Client: Which surface of the target does the binder cover?

Consultant: A mostly helical face, with its adjoining loops, on a helix-turn-helix transcriptional regulator from Pyramidobacter piscolens. Every structure and binding outcome here comes from a prediction model, not from measurement.

Client: The target sequence is MLEAKRVFSLRLRKARQAAGMTQRETAEALNMGVRHYQDLEAGRTLSSVGGIMSIADLFDLSTDYLLGRTNHI

The starting antibody Fv, numbered sequentially along each chain, is VH: QVQLQQSGPELVKPGVSVKISCKASGYTFTDYVMYWVKQRPGQGLEWIGWIFPDDGLTKYNEKFKGKATLTADTSSSTASMQLSSLTSEDSAVYFCARLGPYNKFYWGQGTSVTVSS VL: DIVLTQSPASLAVSLGQRATISCRASESGRYSEYYKPNWYQQKPGQPPKLLIYRASNLASGIPARFSGSGSRTDFTLTINPVEADDVATYYCQQLVGTRWTFGSGTKLEIK

Computed backbone of the complex, before any changes:
Amino acid sequence: MLEAKRVFSLRLRKARQAAGMTQRETAEALNMGVRHYQDLEAGRTLSSVGGIMSIADLFDLSTDYLLGRTNHI
Amino acid sequence: QVQLQQSGPELVKPGVSVKISCKASGYTFTDYVMYWVKQRPGQGLEWIGWIFPDDGLTKYNEKFKGKATLTADTSSSTASMQLSSLTSEDSAVYFCARLGPYNKFYWGQGTSVTVSS
Amino acid sequence: DIVLTQSPASLAVSLGQRATISCRASESGRYSEYYKPNWYQQKPGQPPKLLIYRASNLASGIPARFSGSGSRTDFTLTINPVEADDVATYYCQQLVGTRWTFGSGTKLEIK
């Protein structure tokens, strides 16, 4: 669980940076509060299944990558 | 100040490989993704791929899979692109570009590659 | 794949007049409105120079006669007034997720 939060949060941050988006823009696109998004990126909380799918769609990534099951995007 | 210094021009024969370097300074190299872009003479810009220097994670444009290989050396703050099996269609100017905050890019000066028989 | 279509391909404008360059994104999916484009100026032998980022924000050191507007899939770069130094090719560029897409370019000339 702690390891899963670390992998997800790191890959979320990398995806946002590669997309050239701010945390605020990303939160808005995902229809969530900025503080909630920041908690996800900091590894303080986990995303729901629906949240993971929305993140994958926004950044054109696989869910397997976000969940740490592969190193391939 | 952010600077990306690319290696000098290359004149090479078909079938060989070339490696273009991009030395970064003025920022923490491992914190930002590095993009690579191709521009053929008189033509527009074409995305090749990107690399995260901290762990070497890459993504390629499908057109360049098998042609381009992106690497990064954190000890020297240098991103590199190897182009393999060169043909005349690989003759172009190649840019490295760092994506910064607010979708701003900082560009290298470009490296000209000329493939001639 | 998203295609950025620029129009016109070339444009001749008198000094002191207004130049308008359009960029249209082919995709209007769920997140396409969040992929706000940049605008670049490129002169021969030089890398692209950032003019406008995220559709409408003027980059540092760029004169106020450059402006960007638009939303969703339709974006415009305006140069008003056009000066001699503005002879260049102009590109719109978008990040779609993590992929770069560039417009085909618009060459600006003085008539």

For the first trial, would VL p.Tyr35Phe be a gain or a loss for binding?

Consultant: Neither, by prediction, so the start remains the current lead. In CDR-L1, Tyr35 lies against target Leu58 and hydrogen-bonds to its backbone. Phenylalanine loses that bond but touches both Leu58 and target Met21, which may compensate.

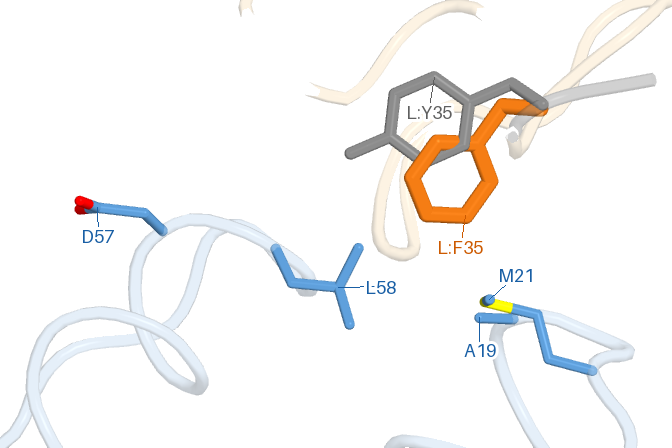
VL p.Tyr35Phe near target Met21 and Leu58, with the old side chain gray, the new one orange and target residues blue. Only one of the repeated predictions is pictured each time, with dashes for its possible hydrogen bonds; the text follows the consensus of the predictions, so the two can differ.

Client: What does VH p.Phe52Val / VL p.Tyr34Arg do to affinity?

Consultant: It reduces predicted affinity sharply. Phe52 in CDR-H2 covers target Lys14 and Ala18, while Tyr34 rests on target Glu28 and Ala29. Losing both rings may be the cost, but the variant has no reliable placement to confirm it.

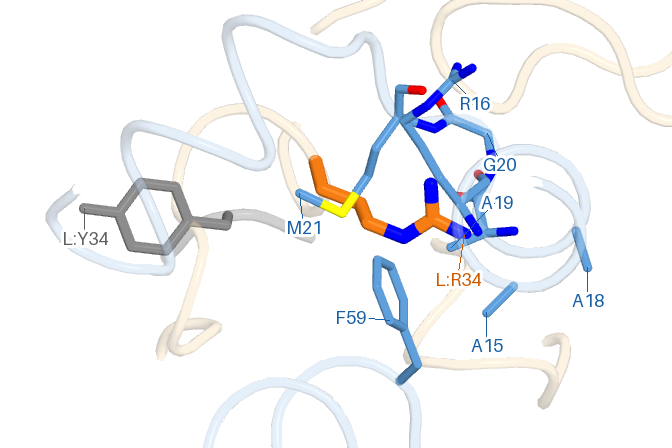
VL p.Tyr34Arg, overlaid on the earlier design's pose, near target Ala19, Gly20 and Met21.

Client: Is VH p.Asp54Gln / VL p.Gly97Tyr likely to hurt the interaction?

Consultant: Yes, the prediction is worse, and the pose uncertain. Neutral glutamine cannot keep Asp54's salt bridge to target Lys14. Gly97 in CDR-L3 only grazes target Ala19, Leu58 and Phe59, yet may have no room for a ring.

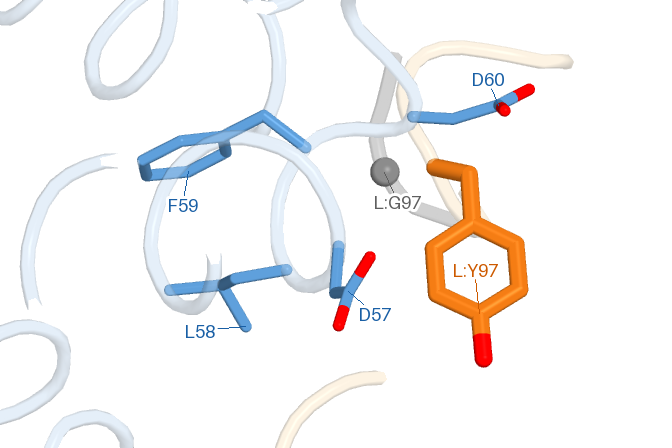
VL p.Gly97Tyr near target Leu58, Phe59 and Asp60.

Client: Does VH p.Thr58Val / VL p.Tyr34Ile/p.Gly97Val improve binding, or is it a liability?

Consultant: It's a predicted liability, with no dependable pose. Thr58 hardly reaches target Ile73, so I suspect the loss of Tyr34's ring or the added bulk at Gly97, though neither is isolated.

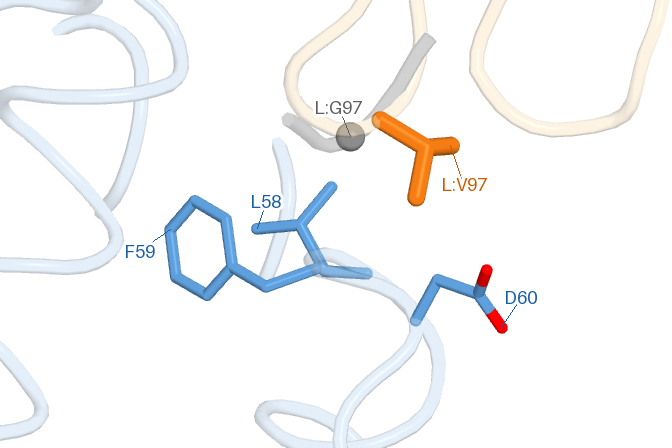
VL p.Gly97Val near target Leu58, Phe59 and Asp60.

Client: Assume VH p.Thr58Phe is introduced. Is binding predicted to drop?

Consultant: No, it's predicted to rise, making this the current lead. Like threonine, the ring only brushes target Ile73, so its own contacts don't explain the gain. Elsewhere, VL Arg30 gains a salt bridge to target Asp57, while VH Leu57 leaves target Tyr65.

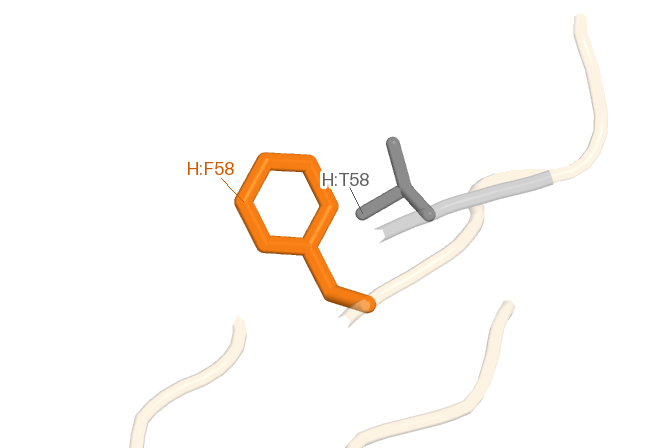
VH p.Thr58Phe, with no target residue close enough to draw.

Client: Would VH p.Leu57Trp / VL p.Arg99Asn be a gain or a loss?

Consultant: A predicted gain, and both swaps carry forward. Leu57 contacts just target Lys14. Tryptophan's broad ring spans target Arg11, Lys14, Ala15, Leu61 and Tyr65, with a hydrogen bond to Tyr65. Asn99 trades arginine's salt bridge to target Asp60 for a hydrogen bond, and VH Lys59 picks up a salt bridge there. The wider coverage plausibly helps, but the swaps share the credit.

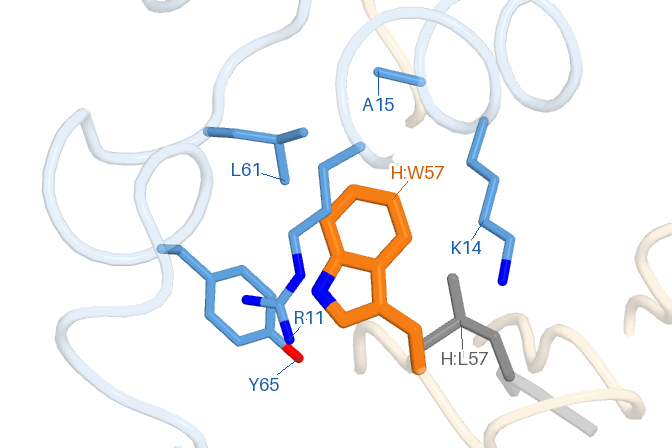
VH p.Leu57Trp among target Arg11, Lys14, Ala15, Leu61 and Tyr65.

Client: What does VH p.Asp55Glu do to affinity?

Consultant: Predicted affinity falls steeply, and no convincing pose emerges. Asp55 also forms a salt bridge with target Lys14. Glutamate keeps the charge but is one carbon longer, suggesting that this site needs the right reach as well.

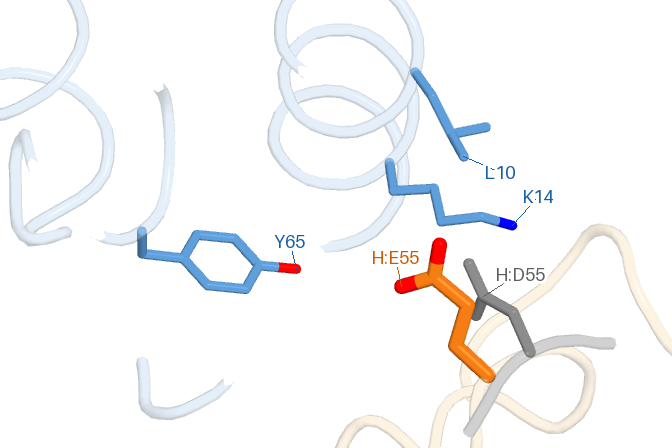
VH p.Asp55Glu near target Leu10, Lys14 and Tyr65.

Client: Is VH p.Asp54Asn/p.Asn103His / VL p.Tyr31Pro likely to hurt?

Consultant: Yes, badly, the model says, and it cannot place the variant reliably. Asn54 lacks the charge that pairs with target Lys14, while Asn103 is only marginally near target Gly20. Proline removes a ring lying across target Ala29, Asp57 and Leu58, and could distort CDR-L1.

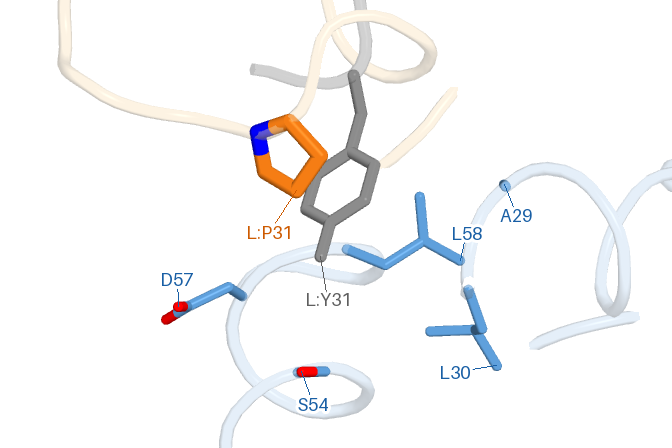
VL p.Tyr31Pro near target Ala29, Asp57 and Leu58.

Client: Does VH p.Phe52Glu / VL p.Thr98Val improve binding, or is it a liability?

Consultant: A severe liability in the prediction, with the pose unresolved. Glutamate might seem to suit target Lys14, but it sacrifices Phe52's nonpolar cover. Thr98 nestles against target Ala15, Ala18, Ala19 and Phe59, hydrogen-bonding to Phe59's backbone. Valine has a similar shape but no hydroxyl. Either loss could matter.

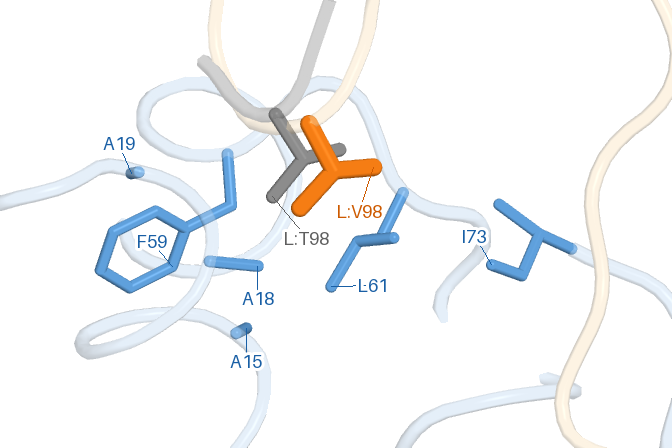
VL p.Thr98Val near target Ala15, Ala18, Ala19 and Phe59.

Client: Assume VH p.Leu99Phe / VL p.Tyr31Phe is introduced. Does predicted binding drop?

Consultant: No, it rises, and the pair joins the current lead. In CDR-H3, Leu99 now only skims the target, whereas phenylalanine settles onto target Ala18 and Gly20, small residues that probably leave room for a ring. Phe31 keeps tyrosine's contacts, so that hydroxyl looks dispensable. VL Arg30 also gains a hydrogen bond to target Ser54.

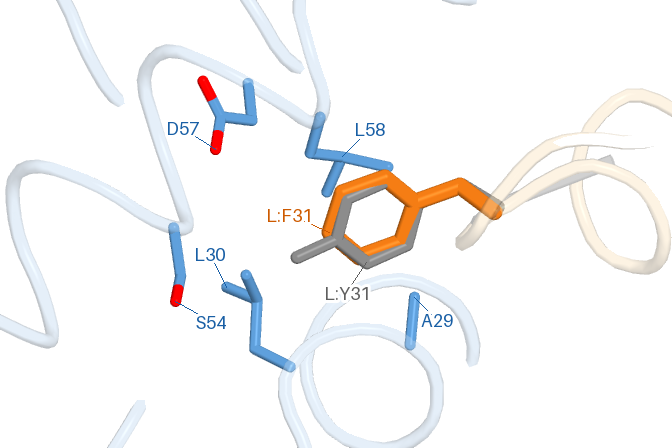
VL p.Tyr31Phe near target Ala29, Asp57 and Leu58.

Client: Would VH p.Asp54Asn / VL p.Gly97Phe be a gain or a loss?

Consultant: A large predicted loss, without a trustworthy pose. Again, one swap removes a charge facing target Lys14, and the other enlarges a glycine close to the target. Their effects can't be separated.

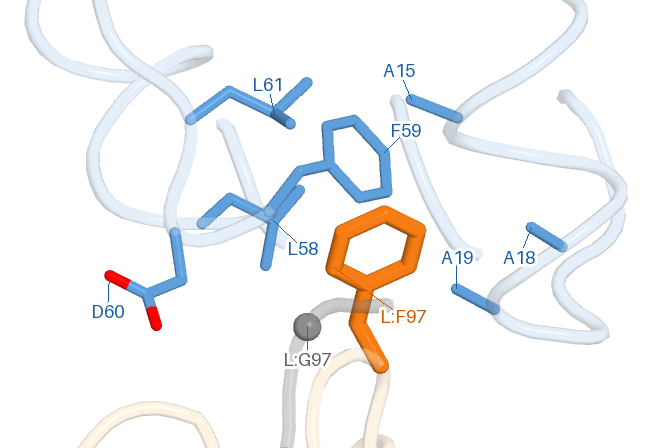
VL p.Gly97Phe near target Ala19, Leu58, Phe59 and Asp60.

Client: What does VH p.Val33Trp/p.Phe52Tyr do to affinity?

Consultant: It greatly reduces computed affinity. Val33 in CDR-H1 sits at the edge of target Ala18, which Phe52 already covers. Enlarging both may overcrowd that spot, although the pose is too uncertain to tell.

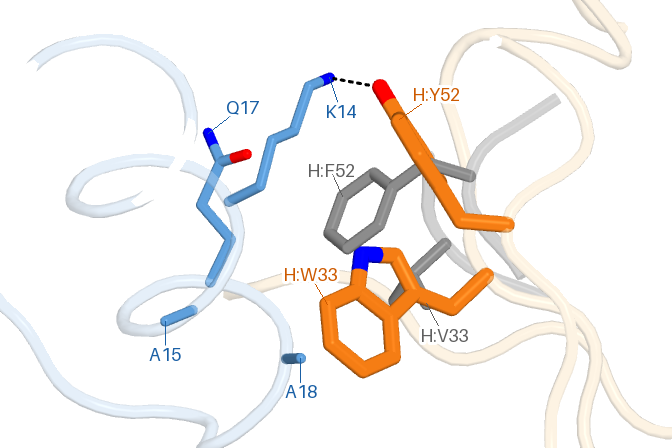
VH p.Val33Trp/p.Phe52Tyr near target Lys14, Gln17 and Ala18.

Client: Is VH p.Asp54Gly / VL p.Asn99Asp likely to hurt?

Consultant: Yes, the prediction is far worse, with no settled pose. Glycine gives up the salt bridge to target Lys14. Aspartate puts a negative charge where Asn99 hydrogen-bonds to target Asp60, probably causing repulsion.

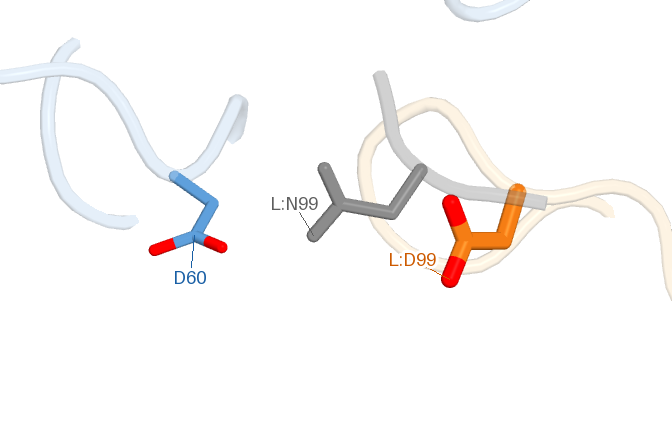
VL p.Asn99Asp beside target Asp60.

Client: Does VL p.Pro37Ala/p.Ala55Asn/p.Leu95Asn improve binding, or is it a liability?

Consultant: It improves predicted binding, and all three enter the current lead. Positions 37 and 55 make no lasting target contact before or after. Leu95 leans on target Ala19, whereas asparagine's amide hydrogen-bonds to its backbone. Nearby, VL Tyr34 reaches target Met21, VL Lys36 forms a salt bridge with target Glu25, and VL Arg54 bonds to target Gly20's backbone. The loops may be resettling, so no single swap earns the credit.

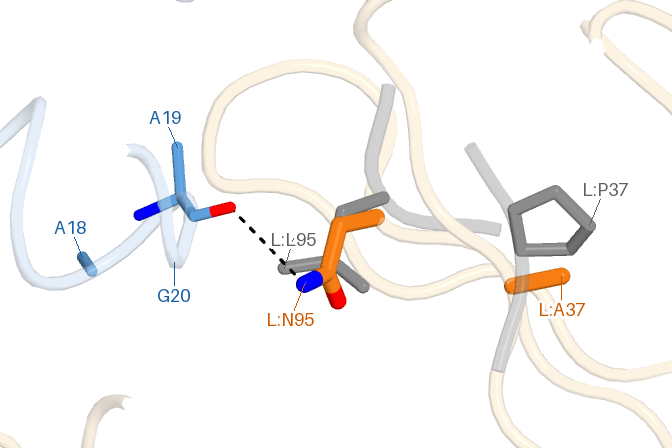
VL p.Pro37Ala/p.Leu95Asn with target Ala18, Ala19 and Gly20.

Client: Assume VH p.Tyr102Leu / VL p.Arg30Glu/p.Lys36Pro is introduced. Is binding predicted to drop?

Consultant: No, it's predicted to stay about level, and the current lead stands. Position 102 has no stable contact with either side chain. Glu30 loses arginine's bond to target Ser54, and Pro36 loses the salt bridge to target Glu25, so both links appear expendable.

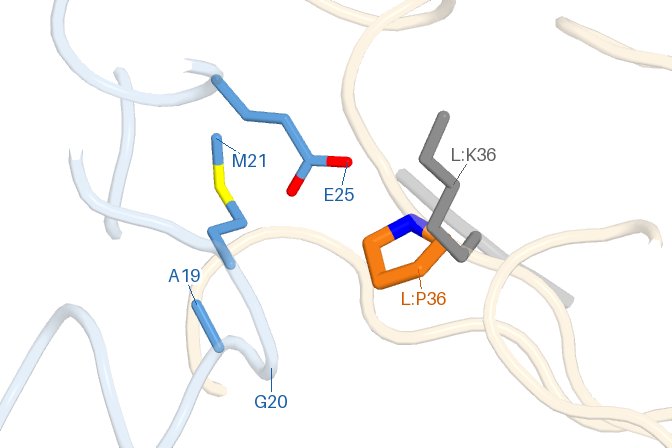
VL p.Lys36Pro near target Ala19, Gly20, Met21 and Glu25.

Client: Would VH p.Trp57Leu/p.Phe58Thr be a gain or a loss?

Consultant: A predicted loss. Restoring these starting residues keeps position 57 against target Arg11 and Tyr65 and adds Asn71, but gives up Lys14, Ala15 and Leu61. By now Phe58 rests on target Ile73 and bonds through its backbone to Tyr65, and Thr58 does neither. That supports the value of the aromatic pair.

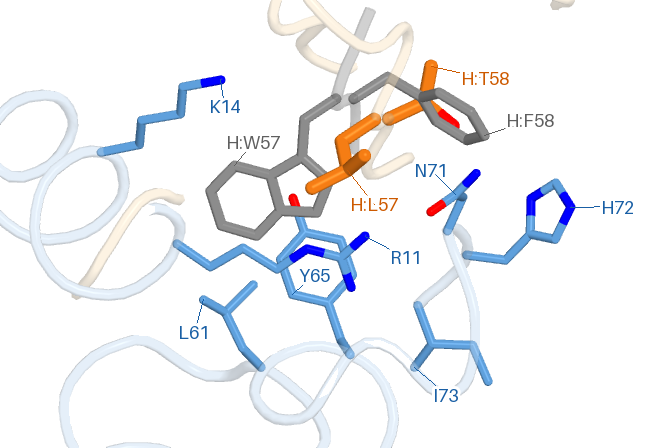
VH p.Trp57Leu/p.Phe58Thr near target Arg11, Lys14, Leu61, Tyr65 and Ile73.

Client: What does VL p.Lys36Pro/p.Val96Ile do to affinity?

Consultant: It leaves predicted affinity about the same, so neither swap is kept. Position 96 makes no consistent target contact either way. Pro36 exchanges the salt bridge to target Glu25 for contact with Gly20, and VL Tyr35 again lies against target Leu58, perhaps balancing the loss.

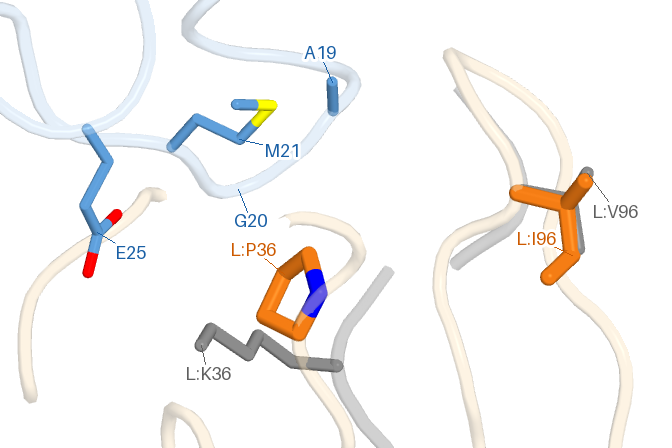
VL p.Lys36Pro/p.Val96Ile with target Ala19, Gly20, Met21 and Glu25.

Client: Which design is best overall?

Consultant: The one carrying VH p.Leu57Trp/p.Thr58Phe/p.Leu99Phe and VL p.Tyr31Phe/p.Pro37Ala/p.Ala55Asn/p.Leu95Asn/p.Arg99Asn. Its predicted binding is far better than the start's, and its interface is modelled with confidence.

Its sequence is VH: QVQLQQSGPELVKPGVSVKISCKASGYTFTDYVMYWVKQRPGQGLEWIGWIFPDDGWFKYNEKFKGKATLTADTSSSTASMQLSSLTSEDSAVYFCARFGPYNKFYWGQGTSVTVSS VL: DIVLTQSPASLAVSLGQRATISCRASESGRFSEYYKANWYQQKPGQPPKLLIYRNSNLASGIPARFSGSGSRTDFTLTINPVEADDVATYYCQQNVGTNWTFGSGTKLEIK

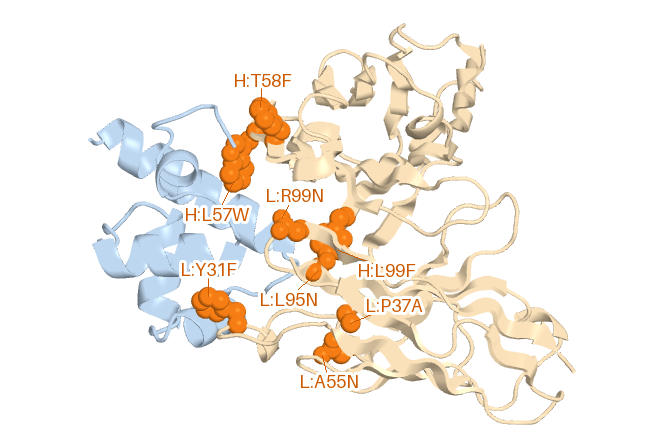
The whole final complex, with the target pale blue, the binder pale orange and side chains that differ from the start as orange spheres.

Client: So what does this target want from a binder?

Consultant: The predictions favor aspartates at VH 54 and 55 facing target Lys14, with VH Phe52 alongside. They favor aromatic cover: VH Trp57 and Phe58 around target Tyr65 and Ile73, VH Phe99 over target Ala18 and Gly20, and VL Phe31 and Tyr34 around target Ala29. Small polar side chains suit CDR-L3, where Asn95 and Thr98 meet the target's backbone and Asn99 joins VH Lys59 at target Asp60. VL 30, 35 and 36 look more forgiving.

The clearest thing to avoid is lengthening VH Asp55. The predictions also disfavor neutralizing VH Asp54, replacing VH Phe52 or VL Tyr34, enlarging VL Gly97, and placing an acid opposite target Asp60, though those warnings all rest on combined swaps.